The target is a TfoX N-terminal domain-containing protein from a Deltaproteobacteria bacterium.

Target sequence: MSEPSPEVIAAFETALPEDDRVEQKKMFGSPCAFVHRQMFFGTFEASIVARVGPERVLALAEQPGMQVFTLAPDKQWDDYVQMDPTTDPAMVAELATEALAWAAALPKKVKRPKKKLRRRRQKASPTG

Starting nanobody, numbered sequentially along the chain: QVQLQESGGGLVQPGGSLRLSCAASGSTSGINSMGWYRQAPGKQREPVAISNRRGSTYYAEPVKGRFTISRDNAQNKVYLQMNSLKPEDTAVYYCWLLKRYVVEGSWGQGTQVTVSS

The predicted pose of the binder on its target:
């Protein structure tokens, strides 16, 4: 439950893209950013996280100071990279920009309450 | 395509000051982050200072308290005021920027700063 340090917050704020669709919130005291209600960039304890997709995360994890985001010892979030706050600030900004584009391009999660058709049948296409 | 032009480099004595300027031209819409890197002979290029459009800033530890980044967003310029210069600040200084929807940043050609007694 520790809040991020001023240094982590500064790295996050400096790298955060300016975009009207971006909403910044604190999640348990940790600044995070959302697009279309999807988190794409944020802070977690002493690190910065960016949602760039699983293939990109695996490639990034080859670099020192970057890894697959681990929320708990047995919980990894495969589409998020976790970065040391000493990561090159240009790279942090580039990844935040990439993350915004990646998350904004996700299929919107359609909230469709299941309706009971009075005569049977109306189907929404499942999202894959 | 955005182009970056640095200016303001030169030779200065230890303890002196210089102000670097960088102007972005061409496709300048959507510039978010602008900043400065430097590369000394025989060393890797390293960050110096970065600012986003909201005024949040990053400073590398060796320059904190001595260097100040500032921006003119209307003219797409970024500046680096360098005070209390030391010989170890000698490097080529590169302007860098990142546009809002372009994942690769753009780099200038560099301007030489030499701090020598």
């Amino acid at each position: 439950m520790s809040e991020p340090s001023p240094e982590v917050i500064a790295a996050f704020e400096t790298a955060l893209p300016e975009d009207d669709r971006v909403e910044q919130k604190k999640m348990f005291g940790s600044p995070c950013a959302f697009v279309h209600r999807q988190m794409f960039f944020g802070t977690f304890e002493a690190s910065i996280v960016a949602r760039v997709g699983p293939e990109r995360v695996l490639a990034l994890a080859e670099q020192p100071g970057m890894q697959v985001f681990t929320l708990a010892p047995d919980k990894q979030w495969d589409d998020y990279v976790q970065m040391d706050p000493t990561t090159d600030p240009a790279m942090v900004a580039e990844l935040a920009t990439e993350a915004l584009a990646w998350a904004a391009a996700l299929p919107k999660k359609v909230k469709r309450p299941k309706k009971k058709l009075r005569r049977r049948r109306q189907k929404a296409s499942p999202t894959g | 395509q955005v182009q970056l032009q640095e200016s303001g480099g030169g030779l200065v004595q230890p303890g002196g000051s210089l102000r670097l300027s960088c102007a972005a031209s061409g496709s300048t819409s959507g510039i978010n982050s602008m900043g400065w890197y430097r590369q000394a002979p025989g060393k890797q290029r390293e960050p110096v200072a970065i600012s986003n459009r909201r005024g949040s800033t990053y400073y590398a530890e060796p320059v904190k308290g001595r260097f100040t980044i500032s921006r003119d967003n209307a003219q797409n310029k970024v500046y680096l005021q360098m005070n209390s210069l030391k010989p170890e600040d000698t490097a080529v200084y590169y302007c860098w920027l990142l546009k809002r929807y372009v994942v690769e940043g753009s780099w200038g050609q560099g301007t030489q700063v030499t701090v020598s007694s």

All structures and binding changes here are computational predictions, not measurements.

## Round 1: Position 98

Changing the binder's leucine 98 to threonine is expected to hurt badly. Leu98, in the CDR3 loop, rests against Ala93 and Glu94 on a target helix, and the variant cannot be placed reliably. Smaller, more polar threonine probably covers that patch poorly. The starting design remains the incumbent, the best so far.

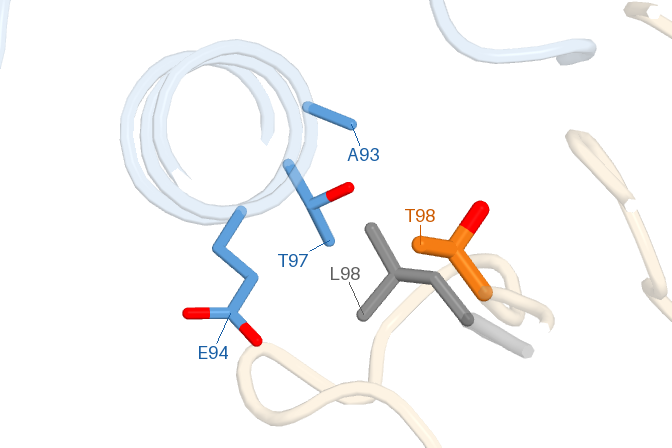
Leucine 98 (gray) to threonine (orange), with target Ala93, Glu94 and Thr97 in blue. Each close-up shows one of several predicted models, with close polar atoms joined by dashes; the text counts only contacts that most of the models share.

## Round 2: Position 58

Tyrosine 58 to histidine, in CDR2, is also expected to hurt severely and is dropped. The tyrosine lies against target Pro89, a favorable pairing of an aromatic face with a proline ring. Histidine yields no dependable complex, perhaps because its ring is smaller and more polar.

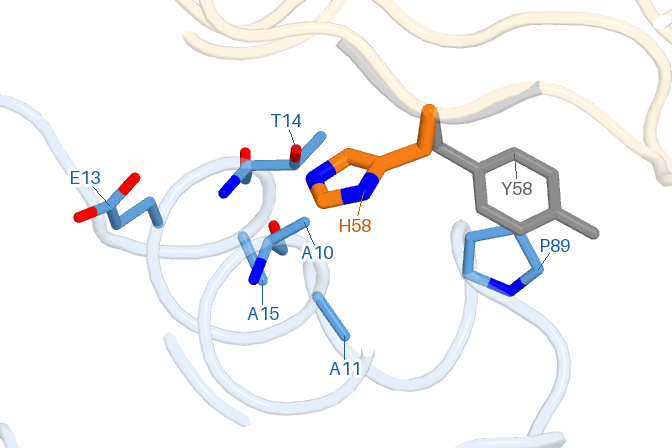
Tyrosine 58 to histidine, overlaid on the earlier pose, near target Thr14 and Pro89.

## Round 3: Position 96

Switching CDR3's tryptophan 96 to leucine is expected to hurt greatly. Trp96 covers target Ala90, and without it the binder's position becomes uncertain. An alanine offers little side chain to grip, so a broad ring may suit it better than leucine does. Tryptophan stays.

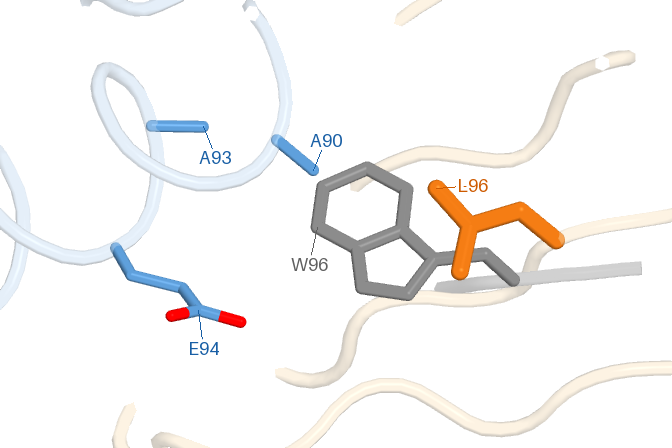
Tryptophan 96 to leucine, beside target Ala90, Ala93 and Glu94.

## Round 4: Positions 32 and 101

Asparagine 32 to aspartate and tyrosine 101 to phenylalanine arrive together and are expected to hurt badly, so neither is kept. In CDR1, Asn32 grazes target Leu16, Pro17 and Glu18, while CDR3's Tyr101 hydrogen-bonds to target Asp19. The pair brings negative charge near this acidic loop and removes a hydroxyl, but with no reliable structure and two changes, the cause stays open.

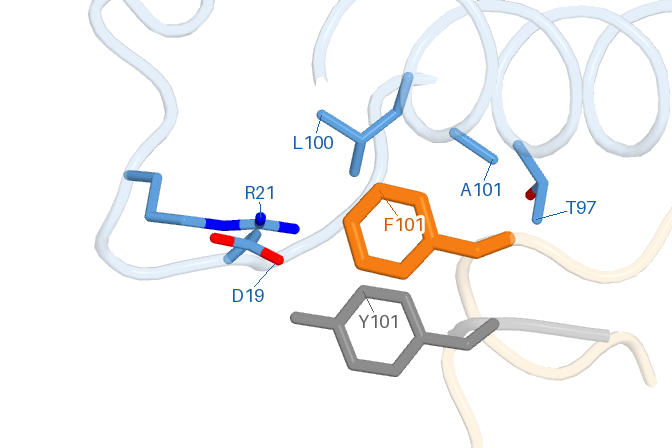
Tyrosine 101 to phenylalanine, overlaid on the earlier pose, near target Asp19, Arg21 and Thr97.

## Round 5: Positions 98 and 104

Two CDR3 changes, leucine 98 to isoleucine and glutamate 104 to histidine, are together expected to help, and both enter the incumbent. Ile98 keeps a hydrophobic side chain against target Ala93 and Glu94. His104 only brushes target Glu94, as the glutamate did, but may ease repulsion there. Neither change can be credited alone.

Elsewhere, binder Ser33 gains a hydrogen bond to the target's Thr14 backbone, while binder Asn52 loses its hold on that residue and binder Val103 leaves target Thr97. Target Glu7 gains a salt bridge with binder Lys64, though the binder's like-charged Glu61 also comes close.

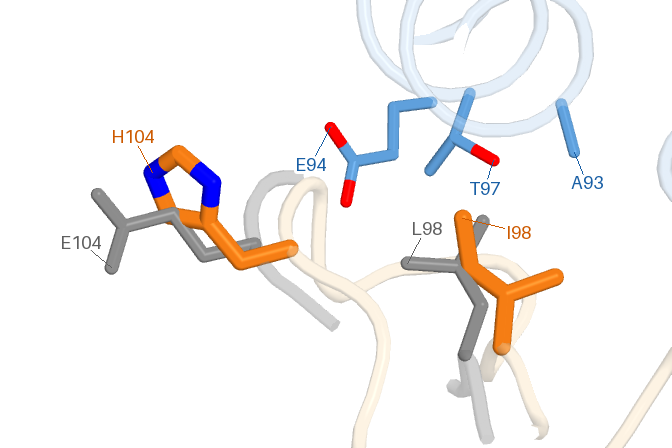
Leucine 98 to isoleucine and glutamate 104 to histidine, with target Ala93, Glu94 and Thr97.

## Round 6: Positions 32 and 57

Pairing asparagine 32 to threonine with threonine 57 to isoleucine is expected to hurt, and the incumbent stands. Binder Asn32 now hydrogen-bonds to the target's Leu16 backbone; the shorter threonine loses that bond while still touching neighboring Pro17. Position 57, in CDR2, makes little contact either way. Binder Ile50 and Asn52 gain contacts with target Thr14, but these may not offset losing both the Leu16 bond and the salt bridge to target Glu7.

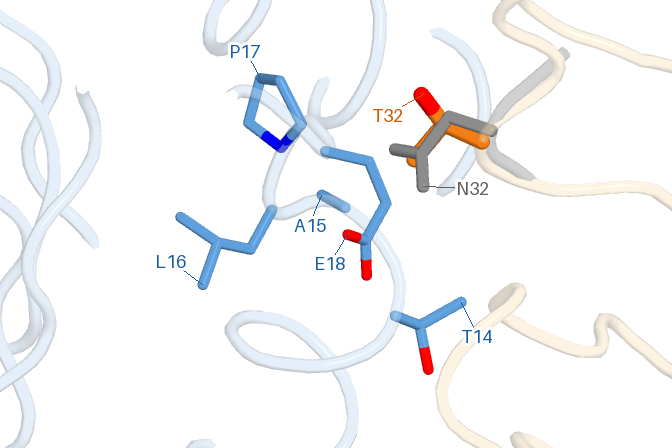
Asparagine 32 to threonine, beside target Leu16, Pro17 and Glu18.

## Round 7: Position 33

In CDR1, serine 33 to aspartate is expected to hurt severely. Ser33 hydrogen-bonds to the target's Thr14 backbone, and the variant has no convincing bound arrangement. Aspartate is larger, charged and unable to donate a hydrogen bond, which likely makes it a poor fit. Serine is retained.

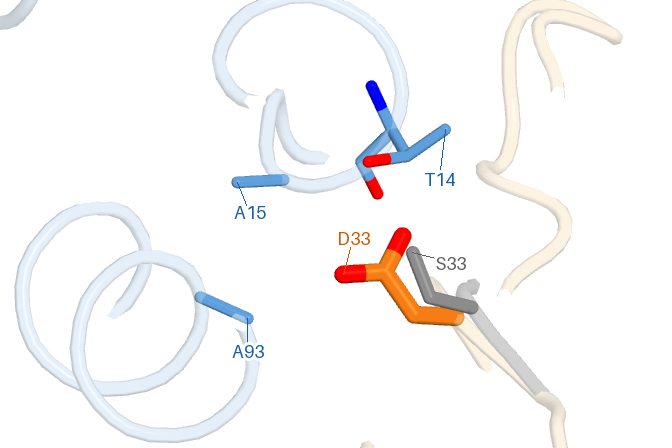
Serine 33 to aspartate, overlaid on the earlier pose, with target Thr14, Ala15 and Ala93.

## Round 8: Position 98 again

Taking isoleucine 98 to tyrosine is expected to hurt a great deal, so Ile98 stays. Its contact with target Ala93 and Glu94 gives way to an uncertain complex. Alongside the threonine result, this suggests a space suited to a medium-sized aliphatic side chain.

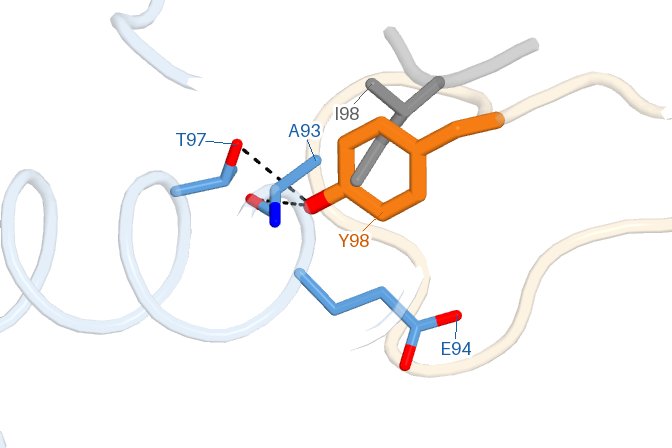
Isoleucine 98 to tyrosine, near target Ala93, Glu94 and Thr97.

## Round 9: Position 101

Tyrosine 101 to isoleucine is expected to make little difference, and the incumbent holds. The hydrogen bond to target Asp19 disappears, and isoleucine merely skims target Thr97. Both the attractive and repulsive pairings with target Glu7 also go. The tyrosine's hydrogen bond appears dispensable.

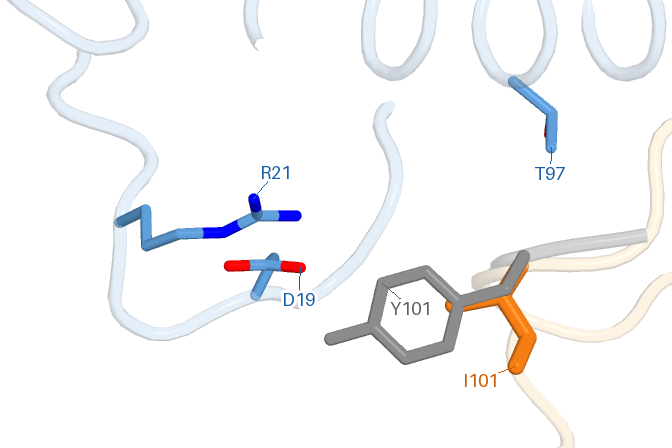
Tyrosine 101 to isoleucine, with target Asp19, Arg21 and Thr97.

## Round 10: Positions 50 and 100

Combined, isoleucine 50 to alanine and arginine 100 to asparagine are expected to hurt greatly and are discarded. CDR2's Ile50 sits against target Pro89, while CDR3's Arg100 bonds to the target's Glu18 backbone and lies along Asp19. No trustworthy placement emerges for the variant. Lost hydrophobic bulk, lost positive charge beside the acidic loop, or both could be responsible.

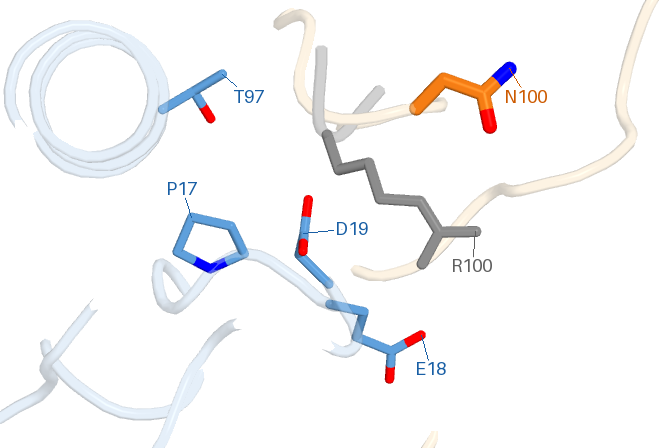
Arginine 100 to asparagine, beside target Pro17, Glu18 and Asp19.

## Round 11: Positions 52 and 103

This round changes asparagine 52 to tyrosine and valine 103 to histidine, a combination expected to hurt badly. Asn52, in CDR2, hydrogen-bonds to the target's Glu13 backbone, and CDR3's Val103 leans on target Glu98. Either bulkier replacement might crowd its target helix, though the modelled complex is too uncertain to tell. Neither carries forward.

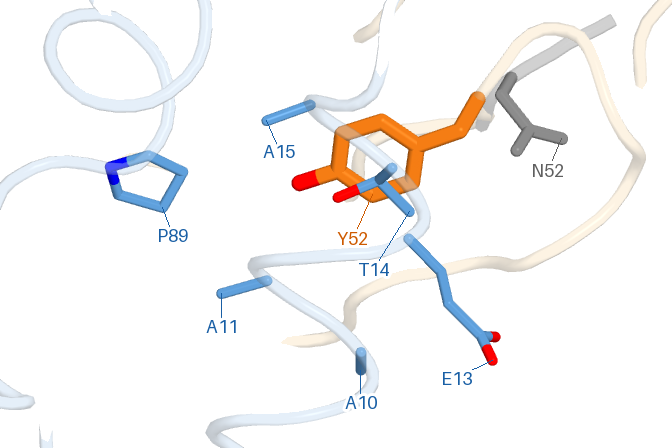
Asparagine 52 to tyrosine, overlaid on the earlier pose, near target Glu13 and Thr14.

## Round 12: Position 33 again

Serine 33 to valine is expected to hurt severely and is set aside. Valine loses the bond to the target's Thr14 backbone and makes only glancing contact with Thr14 and Ala93. Binder Ile50 and Asn52 settle against that threonine, but the bond to target Leu16 and both charge pairings with target Glu7 vanish. As with aspartate, the likely lesson is that this spot needs a small hydrogen-bond donor.

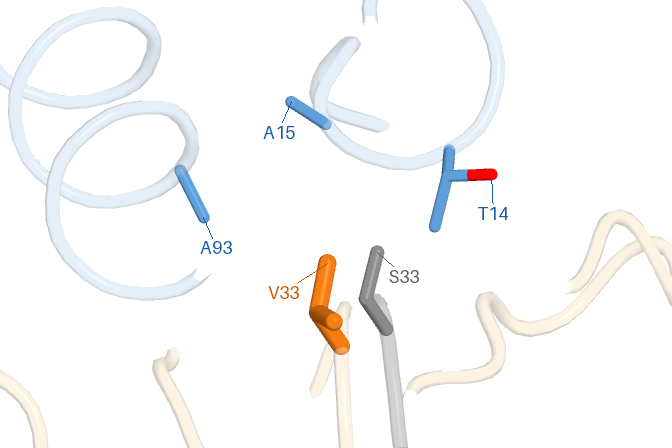
Serine 33 to valine, with target Thr14, Ala15 and Ala93.

## Round 13: Position 101 again

Changing tyrosine 101 to histidine is expected to help, and His101 joins the incumbent. It gives up the hydrogen bond to target Asp19 and only lightly touches the target's Asp19, Arg21 and Thr97. These contacts do not explain the gain.

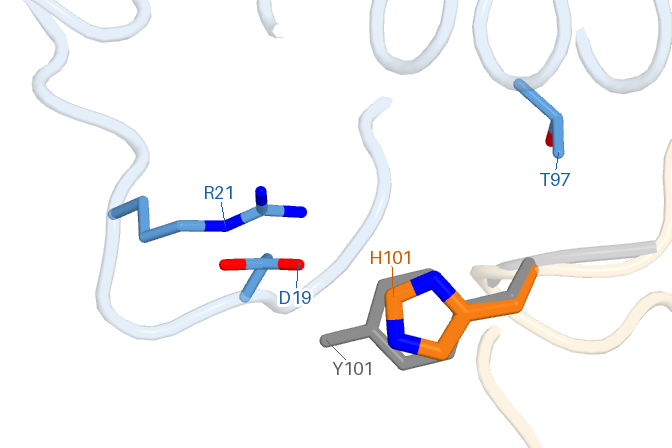
Tyrosine 101 to histidine, near target Asp19, Arg21 and Thr97.

## Round 14: Position 52

On its own, asparagine 52 to leucine is expected to hurt greatly. Leucine is similar in size but lacks the amide that bonds to the target's Glu13 backbone, and the binder no longer docks convincingly. This points to a need for polar chemistry, and Asn52 stays.

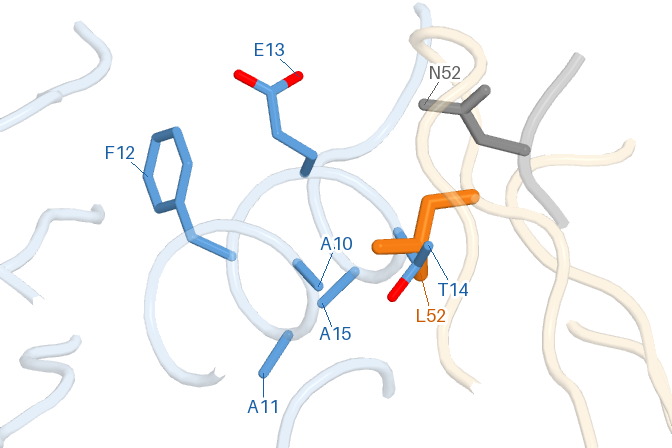
Asparagine 52 to leucine, overlaid on the earlier pose, beside target Glu13 and Thr14.

## Round 15: Position 58 again

Tyrosine 58 to phenylalanine is expected to neither help nor hurt, leaving the incumbent in place. The ring still meets target Pro89 but loses contact with target Thr14, while binder Ser56 picks up target Glu13. The hydroxyl seems to matter less than the hydrophobic ring.

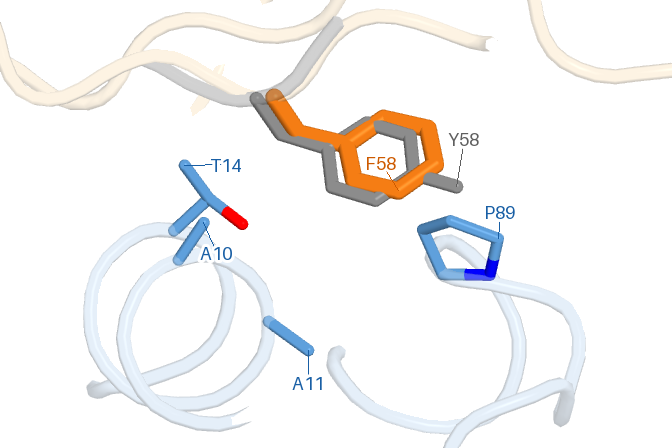
Tyrosine 58 to phenylalanine, with target Ala10, Ala11, Thr14 and Pro89.

## Round 16: Another ring at 58

Going from tyrosine 58 to tryptophan is expected to help, and the change is kept. Tryptophan preserves the contacts with target Thr14 and Pro89 and extends to the target's Ala10 and Ala11. Its larger ring system spans two helices, plausibly burying more nonpolar surface than the other rings tried.

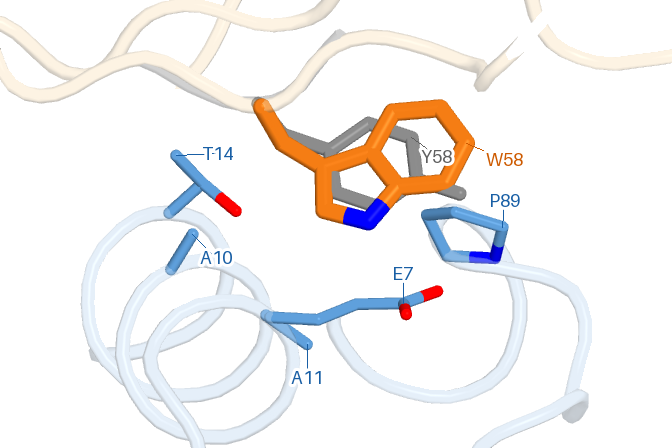
Tyrosine 58 to tryptophan, with target Ala10, Ala11, Thr14 and Pro89.

## The resulting design

The best design carries Trp58, Ile98, His101 and His104. Together these changes are expected to help greatly relative to the start, and the interface is predicted with confidence.

Final sequence: QVQLQESGGGLVQPGGSLRLSCAASGSTSGINSMGWYRQAPGKQREPVAISNRRGSTWYAEPVKGRFTISRDNAQNKVYLQMNSLKPEDTAVYYCWLIKRHVVHGSWGQGTQVTVSS

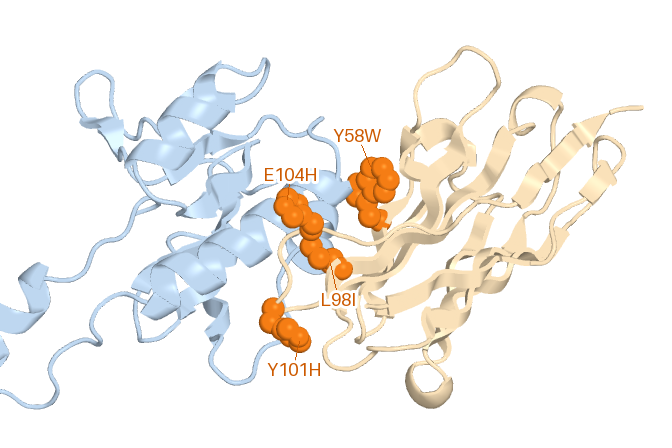
The final complex, with the target pale blue, the binder pale orange and the changed side chains as orange spheres.

## What this target wants

The predictions favor hydrophobic cover for the target's helices: a broad aromatic at binder position 58 over target Ala10, Ala11, Thr14 and Pro89, tryptophan at 96 over target Ala90 and Ala93, and a medium aliphatic at 98. Binder Tyr37, Pro47 and Ile50 add contacts around target Pro89, though none is tested alone.

Along the target's backbone from Glu13 to Leu16, the predictions favor compact hydrogen-bonding side chains: binder Ser33, Asn52 and, less certainly, Asn32. The binder's Arg53, Arg54 and Arg100 complement the target's acidic Glu18 and Asp19. At binder position 101, histidine is preferred despite making little contact.

The changes to avoid are histidine at 58, leucine at 96, a small polar or bulky aromatic residue at 98, and loss of the hydrogen-bond donors at 33 and 52. Adding negative charge or removing positive charge near the acidic loop also looks risky, though that evidence comes only from paired changes.